Tuning a nanobody against a phage integrase

The surface this nanobody covers is mostly helical, with a few loop residues alongside, and it mixes exposed aromatic side chains with acidic and basic ones. It belongs to a phage integrase from Enterobacterales, possibly just one domain of the protein. All structures and binding effects here are computed, not measured.

Target: MKLSHADMRWNELMDEYFFCRSVRVATEWSYLKVLNGFRKFVGETLLPEDIRQQHVREWKREVLKKQNRSTHTWNNKVRHMRAIFNFACSSTLLNLSENPFDGMSDRKRNVRKH

Starting nanobody: QVQLVESGGGLVQAGGSLRLSCAASGATSGLLLMTWFRQAPGKEREFVAAVFWNSGRATYLPSVKGRFTISRDNAKNTVYLQMSSLKPEDTAVYYCGGLDLDVDSEGDKPDYWGQGTQVTVSS

Folding the sequences together gives this model.
Amino acid sequence: MKLSHADMRWNELMDEYFFCRSVRVATEWSYLKVLNGFRKFVGETLLPEDIRQQHVREWKREVLKKQNRSTHTWNNKVRHMRAIFNFACSSTLLNLSENPFDGMSDRKRNVRKH
Amino acid sequence: QVQLVESGGGLVQAGGSLRLSCAASGATSGLLLMTWFRQAPGKEREFVAAVFWNSGRATYLPSVKGRFTISRDNAKNTVYLQMSSLKPEDTAVYYCGGLDLDVDSEGDKPDYWGQGTQVTVSS
Repeated sequence: MKLSHADMRWNELMDEYFFCRSVRVATEWSYLKVLNGFRKFVGETLLPEDIRQQHVREWKREVLKKQNRSTHTWNNKVRHMRAIFNFACSSTLLNLSENPFDGMSDRKRNVRKH
Repeated sequence: QVQLVESGGGLVQAGGSLRLSCAASGATSGLLLMTWFRQAPGKEREFVAAVFWNSGRATYLPSVKGRFTISRDNAKNTVYLQMSSLKPEDTAVYYCGGLDLDVDSEGDKPDYWGQGTQVTVSS
């Protein structure tokens, strides 16, 4: 019924990202799913403009340790989120000076042990 | 889970109009985006139109922009595709699709699909 201010800002990011892209981007719907996964992890009270590198590091631990996902999966999530937050910064939709997802990818050193 | 049922397809002369409907039922609270795709024989499904459930903003395949209109009726949980100035090239099976934020998937396509409805445009 009532949307929180945080819900409204996350919804605005999803809407603007999707509609500022070409028709071929309509087949890359995983971006919205990845964004929503991050949103659910950080909680309903945190605004997208409040995201900092510490939140991303906590999510990395969740994805790699708790959910036991591969580094490939993590790097793919980072790629999606970097694209979204680059858009948000460049369009001035979010008042962020730096993209909190920059530098968050892992190298694939450990994949070979499995 | 969500079920999608399309209706409104049929045979129509070139230049004519059709209105497709897609009724959504079940656990629809997580639906973010509703879409229409189409598939001609021997071809891959192609995107036609999408509408955001909450905002009503829409986007279209360039070749149908100005001829097709997607809309939604939240009270009926239904999405429509109004097709005008139909051409033989629009002949296809039209599929309704839905993106549900509550479905945990990494796919790059809708989480739910309808059965499809045939549209045939005769010259």

Numbering runs sequentially along each chain, with no antibody scheme. Mutations are always in the binder, and each variant is built from and compared with the reference, the best design up to that point.

1. p.Asp111Pro, in CDR3, appears highly detrimental to predicted binding. Asp111 forms a salt bridge with the target's Lys33, and the variant cannot be placed reliably on the target. Proline removes the charge and constrains the backbone, either of which could be responsible.

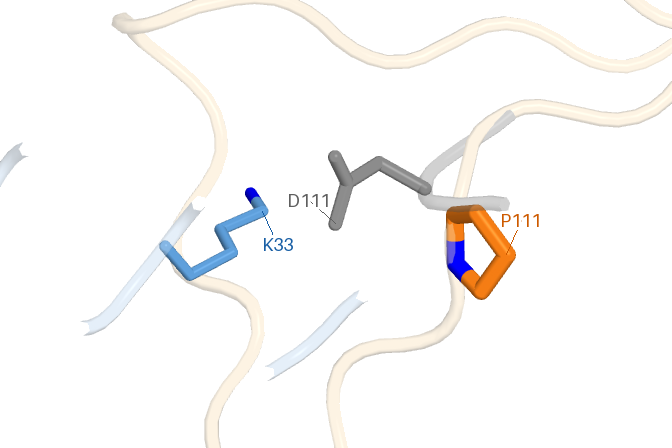
p.Asp111Pro overlaid on the reference pose near target Lys33, with the old side chain gray, the new one orange and target residues blue. Each close-up shows one of several predicted models, with close polar atoms joined by dashes; the description keeps to bonds found in a majority of the models.

2. The p.Asp108Phe variant, also in CDR3, brings no predicted gain or loss. Aspartate only grazes target Thr27, Trp29 and Ser30, while phenylalanine rests against Ala26, Thr27 and Ser30. The binder shifts, gaining contacts with the target's Trp29, Leu32 and Lys33 but losing some with Asp15 and Phe18. The changes may simply cancel, and the reference stays.

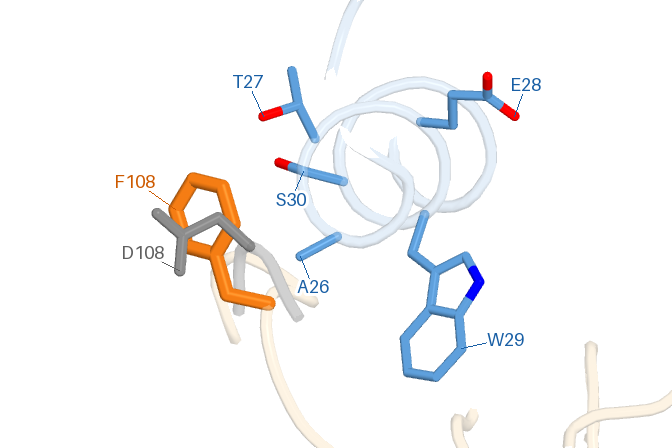
p.Asp108Phe beside the target stretch from Ala26 to Ser30.

3. With p.Thr35Val, p.Leu101Val and p.Asp111Gly, the binder is predicted to bind far less tightly. In the reference, CDR1's Thr35 touches target Trp29, while in CDR3 Leu101 meets target Met14 and Asn36 and Asp111 pairs with target Lys33. No dependable pose emerges. Losing that salt bridge again is suggestive, but no single mutation can be blamed.

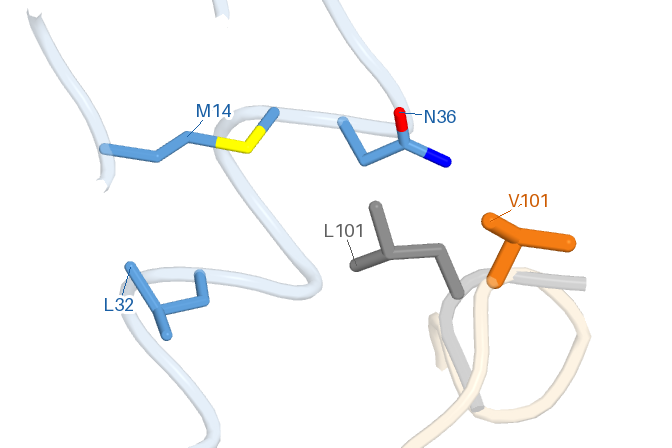
p.Leu101Val overlaid on the reference pose, with target Met14, Leu32 and Asn36.

4. The p.Asp100Glu change in CDR3 seems to hurt predicted binding badly, leaving the binder's placement uncertain. Asp100 hydrogen-bonds to target Lys33 through backbone, a contact glutamate could in principle keep. The contacts do not explain the loss, though a longer acidic side chain might disturb the loop.

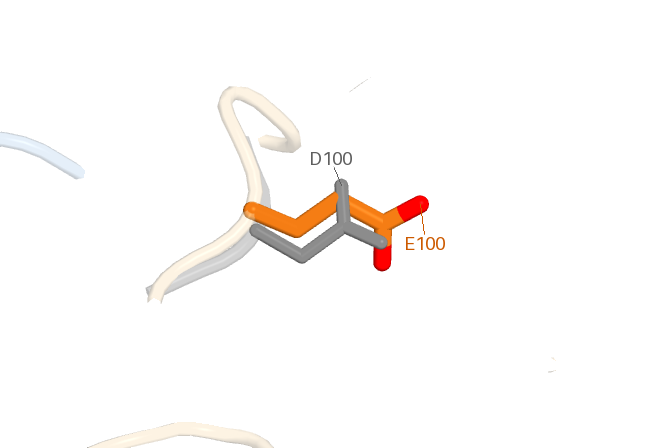
p.Asp100Glu overlaid on the reference pose, with no target residue near enough to draw.

5. Looking at p.Asp100Ser, the predicted binding verdict is favorable. Serine merely brushes target Asn36, and binder positions 100 and 103 lose their backbone bonds to target Lys33. Elsewhere, binder Leu32 reaches target Met14, binder Thr59 reaches target Phe18, and binder Leu101 gains a backbone hydrogen bond to target Arg39. A small, neutral residue may let CDR3 settle better than either acid does. This variant becomes the reference.

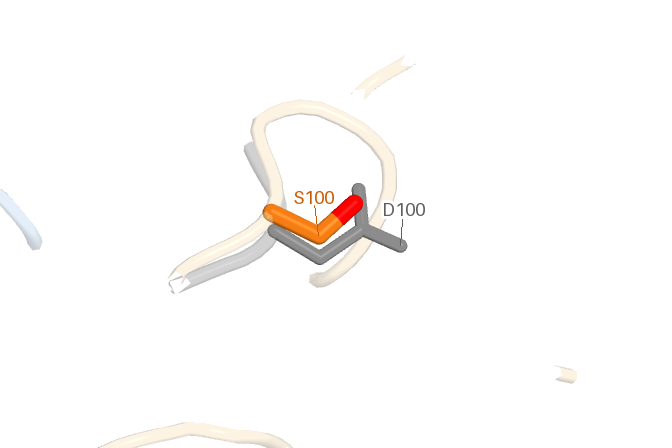
p.Asp100Ser with the old binder overlaid on the new pose and no target residue near enough to draw.

6. Were the binder to take on p.Arg57Lys in CDR2, the expected result would be a loss of binding. Arginine forms salt bridges with target Asp15 and Glu16 and lies against Phe19. Lysine keeps only the Glu16 bridge, and other binder residues lose touch with target Met14, Phe18 and Val25. Charge alone seems insufficient: arginine's broad, flat tip is better able to span neighboring acids.

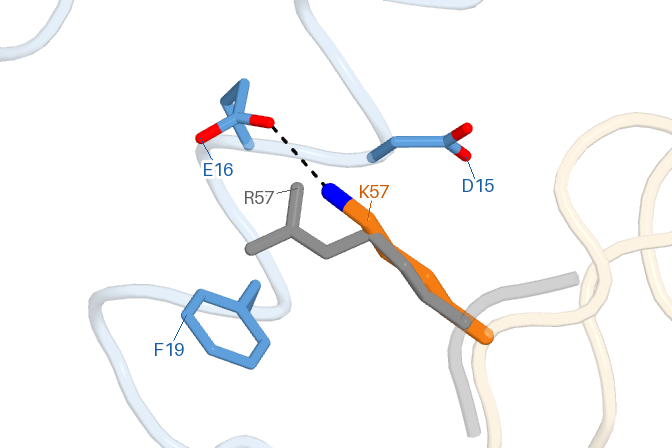
p.Arg57Lys with target Asp15, Glu16 and Phe19.

7. The CDR3 combination p.Leu99Phe, p.Gly107Ala and p.Lys109Gly appears beneficial to predicted binding. Phe99 keeps leucine's contacts with target Trp29, Leu32 and Lys33 and adds Asn36, plausibly filling that space more fully. Position 107 goes from a glancing touch to a backbone hydrogen bond with target Lys33, and position 109 keeps its own. The binder also picks up contacts with target Met1, Leu3 and Asp7, while giving up one each at Met14 and Lys33. Credit cannot be divided, and all three mutations enter the reference.

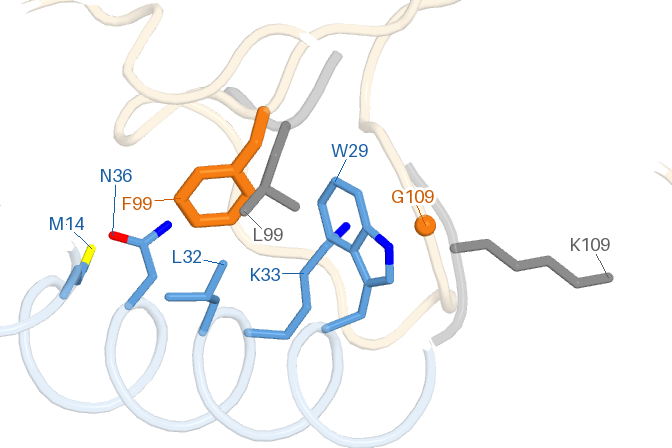
p.Leu99Phe and p.Lys109Gly with target Met14, Trp29, Leu32, Lys33 and Asn36.

8. The p.Ser29Phe, p.Phe52Arg and p.Pro110Trp variant is one to drop, with much weaker predicted binding. CDR2's Phe52 nestles among target Met14, Asp15, Phe18 and Phe19, whereas arginine pairs with target Glu28 as the binder shifts. In CDR1, Phe29 hardly reaches target Met1, and in CDR3, Trp110 adds target Val25 to proline's Trp29 contact. Binder Arg57 loses its bridge to target Glu16. Vacating a largely hydrophobic patch is a plausible cause, though it is not isolated.

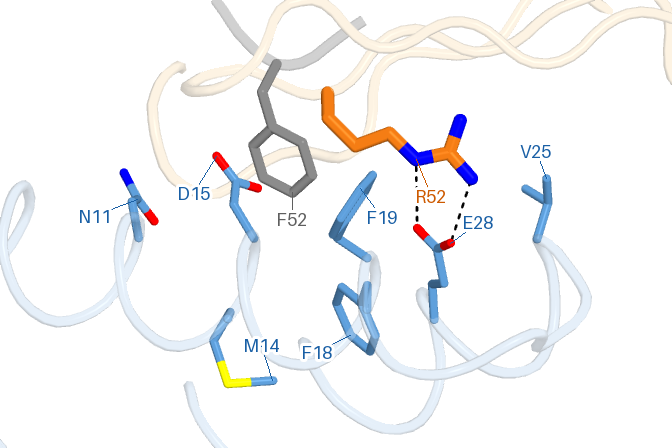
p.Phe52Arg with target residues including Met14, Phe18, Phe19 and Glu28.

9. With p.Thr28Leu, p.Phe52Tyr and p.Gly109His, the binder is expected to bind much less tightly. The originals supply a CDR1 contact with target Met1, the ring against target Phe18 and Phe19, and a backbone bond to target Lys33. The variant has no trustworthy pose, so it is unclear whether tyrosine's added hydroxyl or the other, bulkier replacements are at fault.

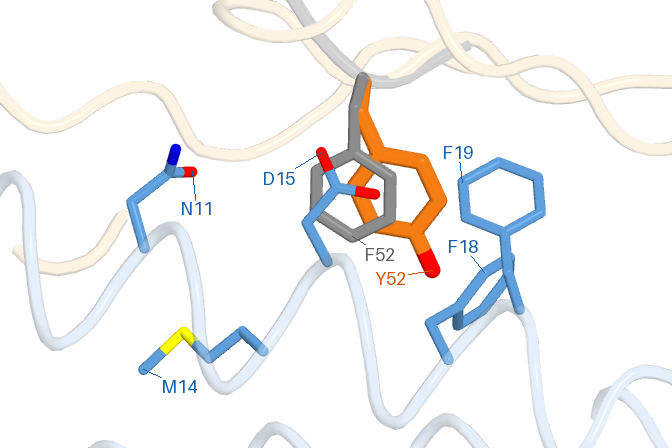
p.Phe52Tyr overlaid on the reference pose, with target Asn11, Met14, Asp15, Phe18 and Phe19.

10. The p.Asp104His change in CDR3 seems to hurt predicted binding. Both side chains lie against target Lys40. Binder Leu101 gains a backbone bond to that lysine, while binder Leu32 loses target Leu3. An acid may suit this basic neighborhood better, even without a modelled salt bridge.

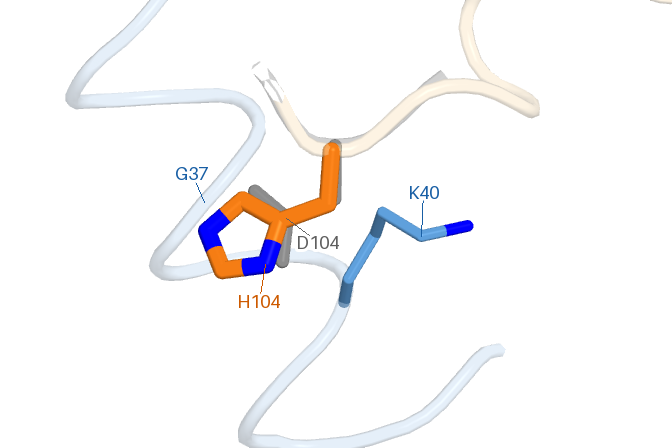
p.Asp104His with target Gly37 and Lys40.

11. Looking at p.Thr28Ser, p.Ser29Val and p.Phe52Ile, the predicted verdict is strongly unfavorable. Neither new CDR1 residue keeps steady contact with the target, and Ile52 holds target Asp15 and Phe18 but lets go of Met14 and Phe19. The pose moves, shedding contacts with target Met1, Leu3 and Asn11. Isoleucine probably covers the patch less well than a flat ring, although the CDR1 mutations may contribute.

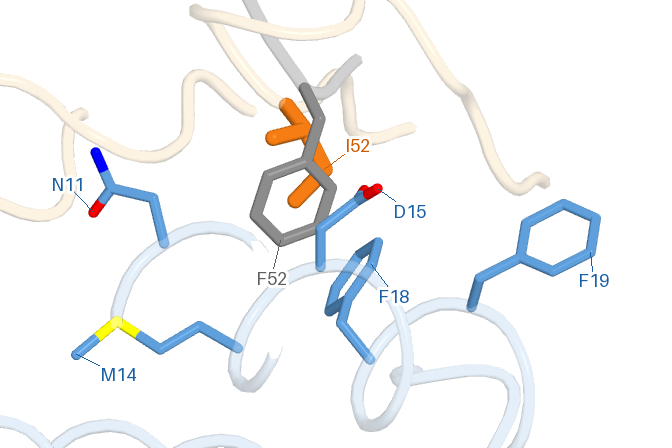
p.Phe52Ile with target Asn11, Met14, Asp15, Phe18 and Phe19.

12. Were the binder to take on p.Ser29Val, p.Ser100Asp and p.Asp102Trp, the predicted result would be a large loss of binding. Val29 now touches target Met1 and Lys2, and Asp100, like serine, just skims target Asn36. CDR3's position 102 leaves the fringe of target Arg39 and Lys40 for Met1 and Leu3. Meanwhile binder Trp53, Leu32 and Leu101 lose target Met1, Leu3 and Met14 respectively, though binder Leu32 regains Met14. The new contacts may just displace old ones, and undoing the helpful serine could add to the cost.

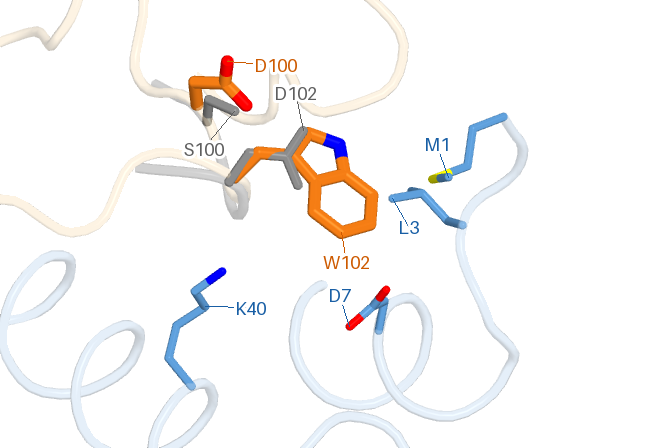
p.Asp102Trp and p.Ser100Asp with target Met1, Leu3, Asp7 and Lys40.

13. The CDR3 set p.Glu106Lys, p.Asp108Tyr and p.Pro110Leu appears severely detrimental to predicted binding, and yields no reliable complex. Glu106 forms salt bridges with target Arg69 and Lys77, while Pro110 rests on target Trp29 and Asp108 grazes it. Putting lysine opposite positive charges is the obvious suspect, but removing proline could also reshape the loop.

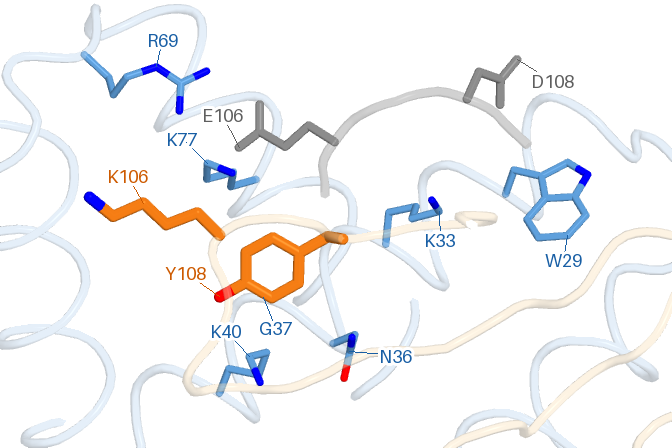
p.Glu106Lys and p.Asp108Tyr overlaid on the reference pose, with target residues including Trp29, Arg69 and Lys77.

14. The p.Leu101Gln variant is one to drop, as it is predicted to bind far worse. This CDR3 leucine sits against target Asp7, Met14 and Arg39, with backbone hydrogen bonds to Asn36 and Arg39. With glutamine, the model cannot settle on a pose. Together with the earlier valine variant, this suggests a need for both leucine's reach and its nonpolar tip.

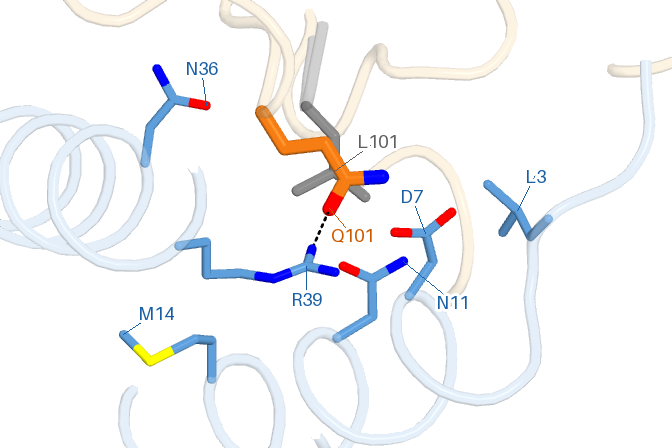
p.Leu101Gln with target Leu3, Asp7, Asn11, Met14, Asn36 and Arg39.

15. With p.Leu32Thr in CDR1, the binder is predicted to bind more tightly. Leucine touches target Leu3 and Asn11, and threonine keeps only Asn11. The contacts do not account for the gain, though a smaller, polar side chain may sit more comfortably beside asparagine. This variant becomes the reference.

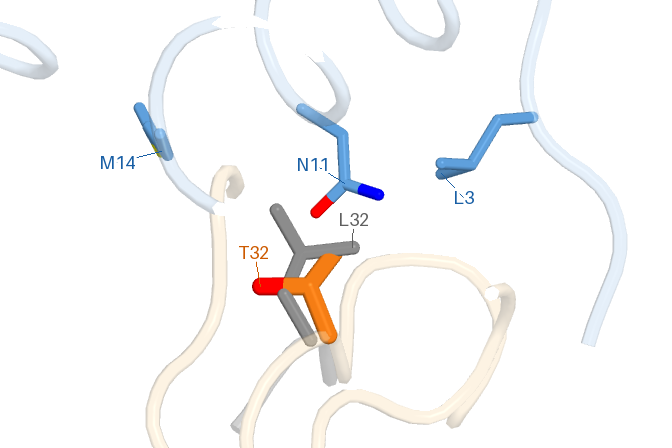
p.Leu32Thr with target Leu3, Asn11 and Met14.

16. The p.Gly109Gln change in CDR3 seems to hurt predicted binding greatly, with no convincing pose for the variant. Gly109 makes a backbone hydrogen bond to target Lys33. Lysine made that bond in earlier designs, so glycine is not inherently required. The remodelled loop may now depend on its flexibility or small size, which would also fit the histidine variant.

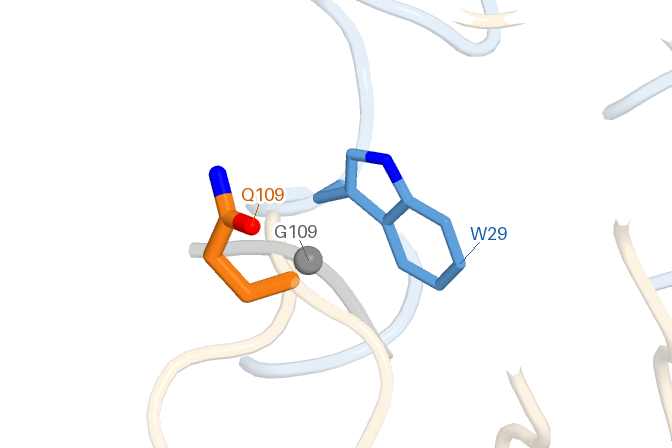
p.Gly109Gln overlaid on the reference pose near target Trp29.

The best design overall is variant 15, carrying p.Leu32Thr, p.Leu99Phe, p.Asp100Ser, p.Gly107Ala and p.Lys109Gly. Its interface is modelled with confidence, and its predicted binding is far better than the starting nanobody's.

Final nanobody: QVQLVESGGGLVQAGGSLRLSCAASGATSGLTLMTWFRQAPGKEREFVAAVFWNSGRATYLPSVKGRFTISRDNAKNTVYLQMSSLKPEDTAVYYCGGFSLDVDSEADGPDYWGQGTQVTVSS

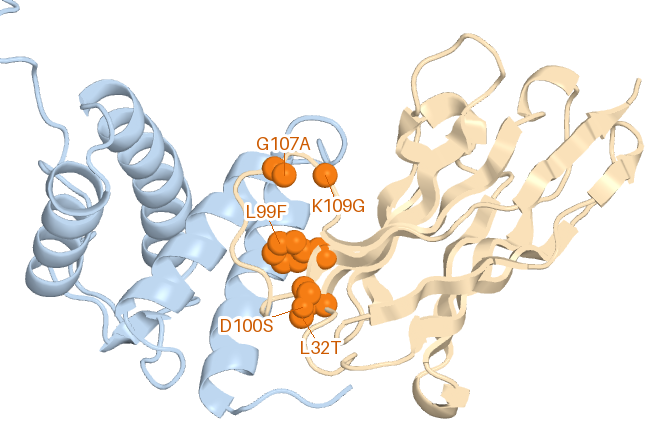
The whole final complex, with the target pale blue, the binder pale orange and side chains that differ from the start as orange spheres.

So what does this target want? The predictions favor hydrophobic cover for its Met14, Phe18, Phe19 and Trp29, supplied chiefly by binder Phe52, Phe99 and Leu101. Binder Leu33, Thr35, Phe37 and Pro110 also gather around target Trp29. The evidence for Leu101 includes a single mutation, while that for Phe52 and Phe99 comes only from combinations.

Around this core, they favor matched charges: binder Arg57 facing target Asp15 and Glu16, binder Asp111 facing target Lys33, binder Asp104 near target Lys40 and, less directly tested, binder Glu106 facing target Arg69 and Lys77. CDR3 also makes backbone hydrogen bonds with target Lys33, Asn36 and Arg39, and fares best with small residues at 100 and 109, alongside Ala107. In CDR1, threonine is preferred to leucine at 32.

The predictions argue against an acid at binder position 100, a polar replacement at 101, lysine at 57, bulk at 109 in the final loop, and giving up the established salt bridges. Large aromatics added at the edges make new contacts, but no variant carrying one improves predicted binding.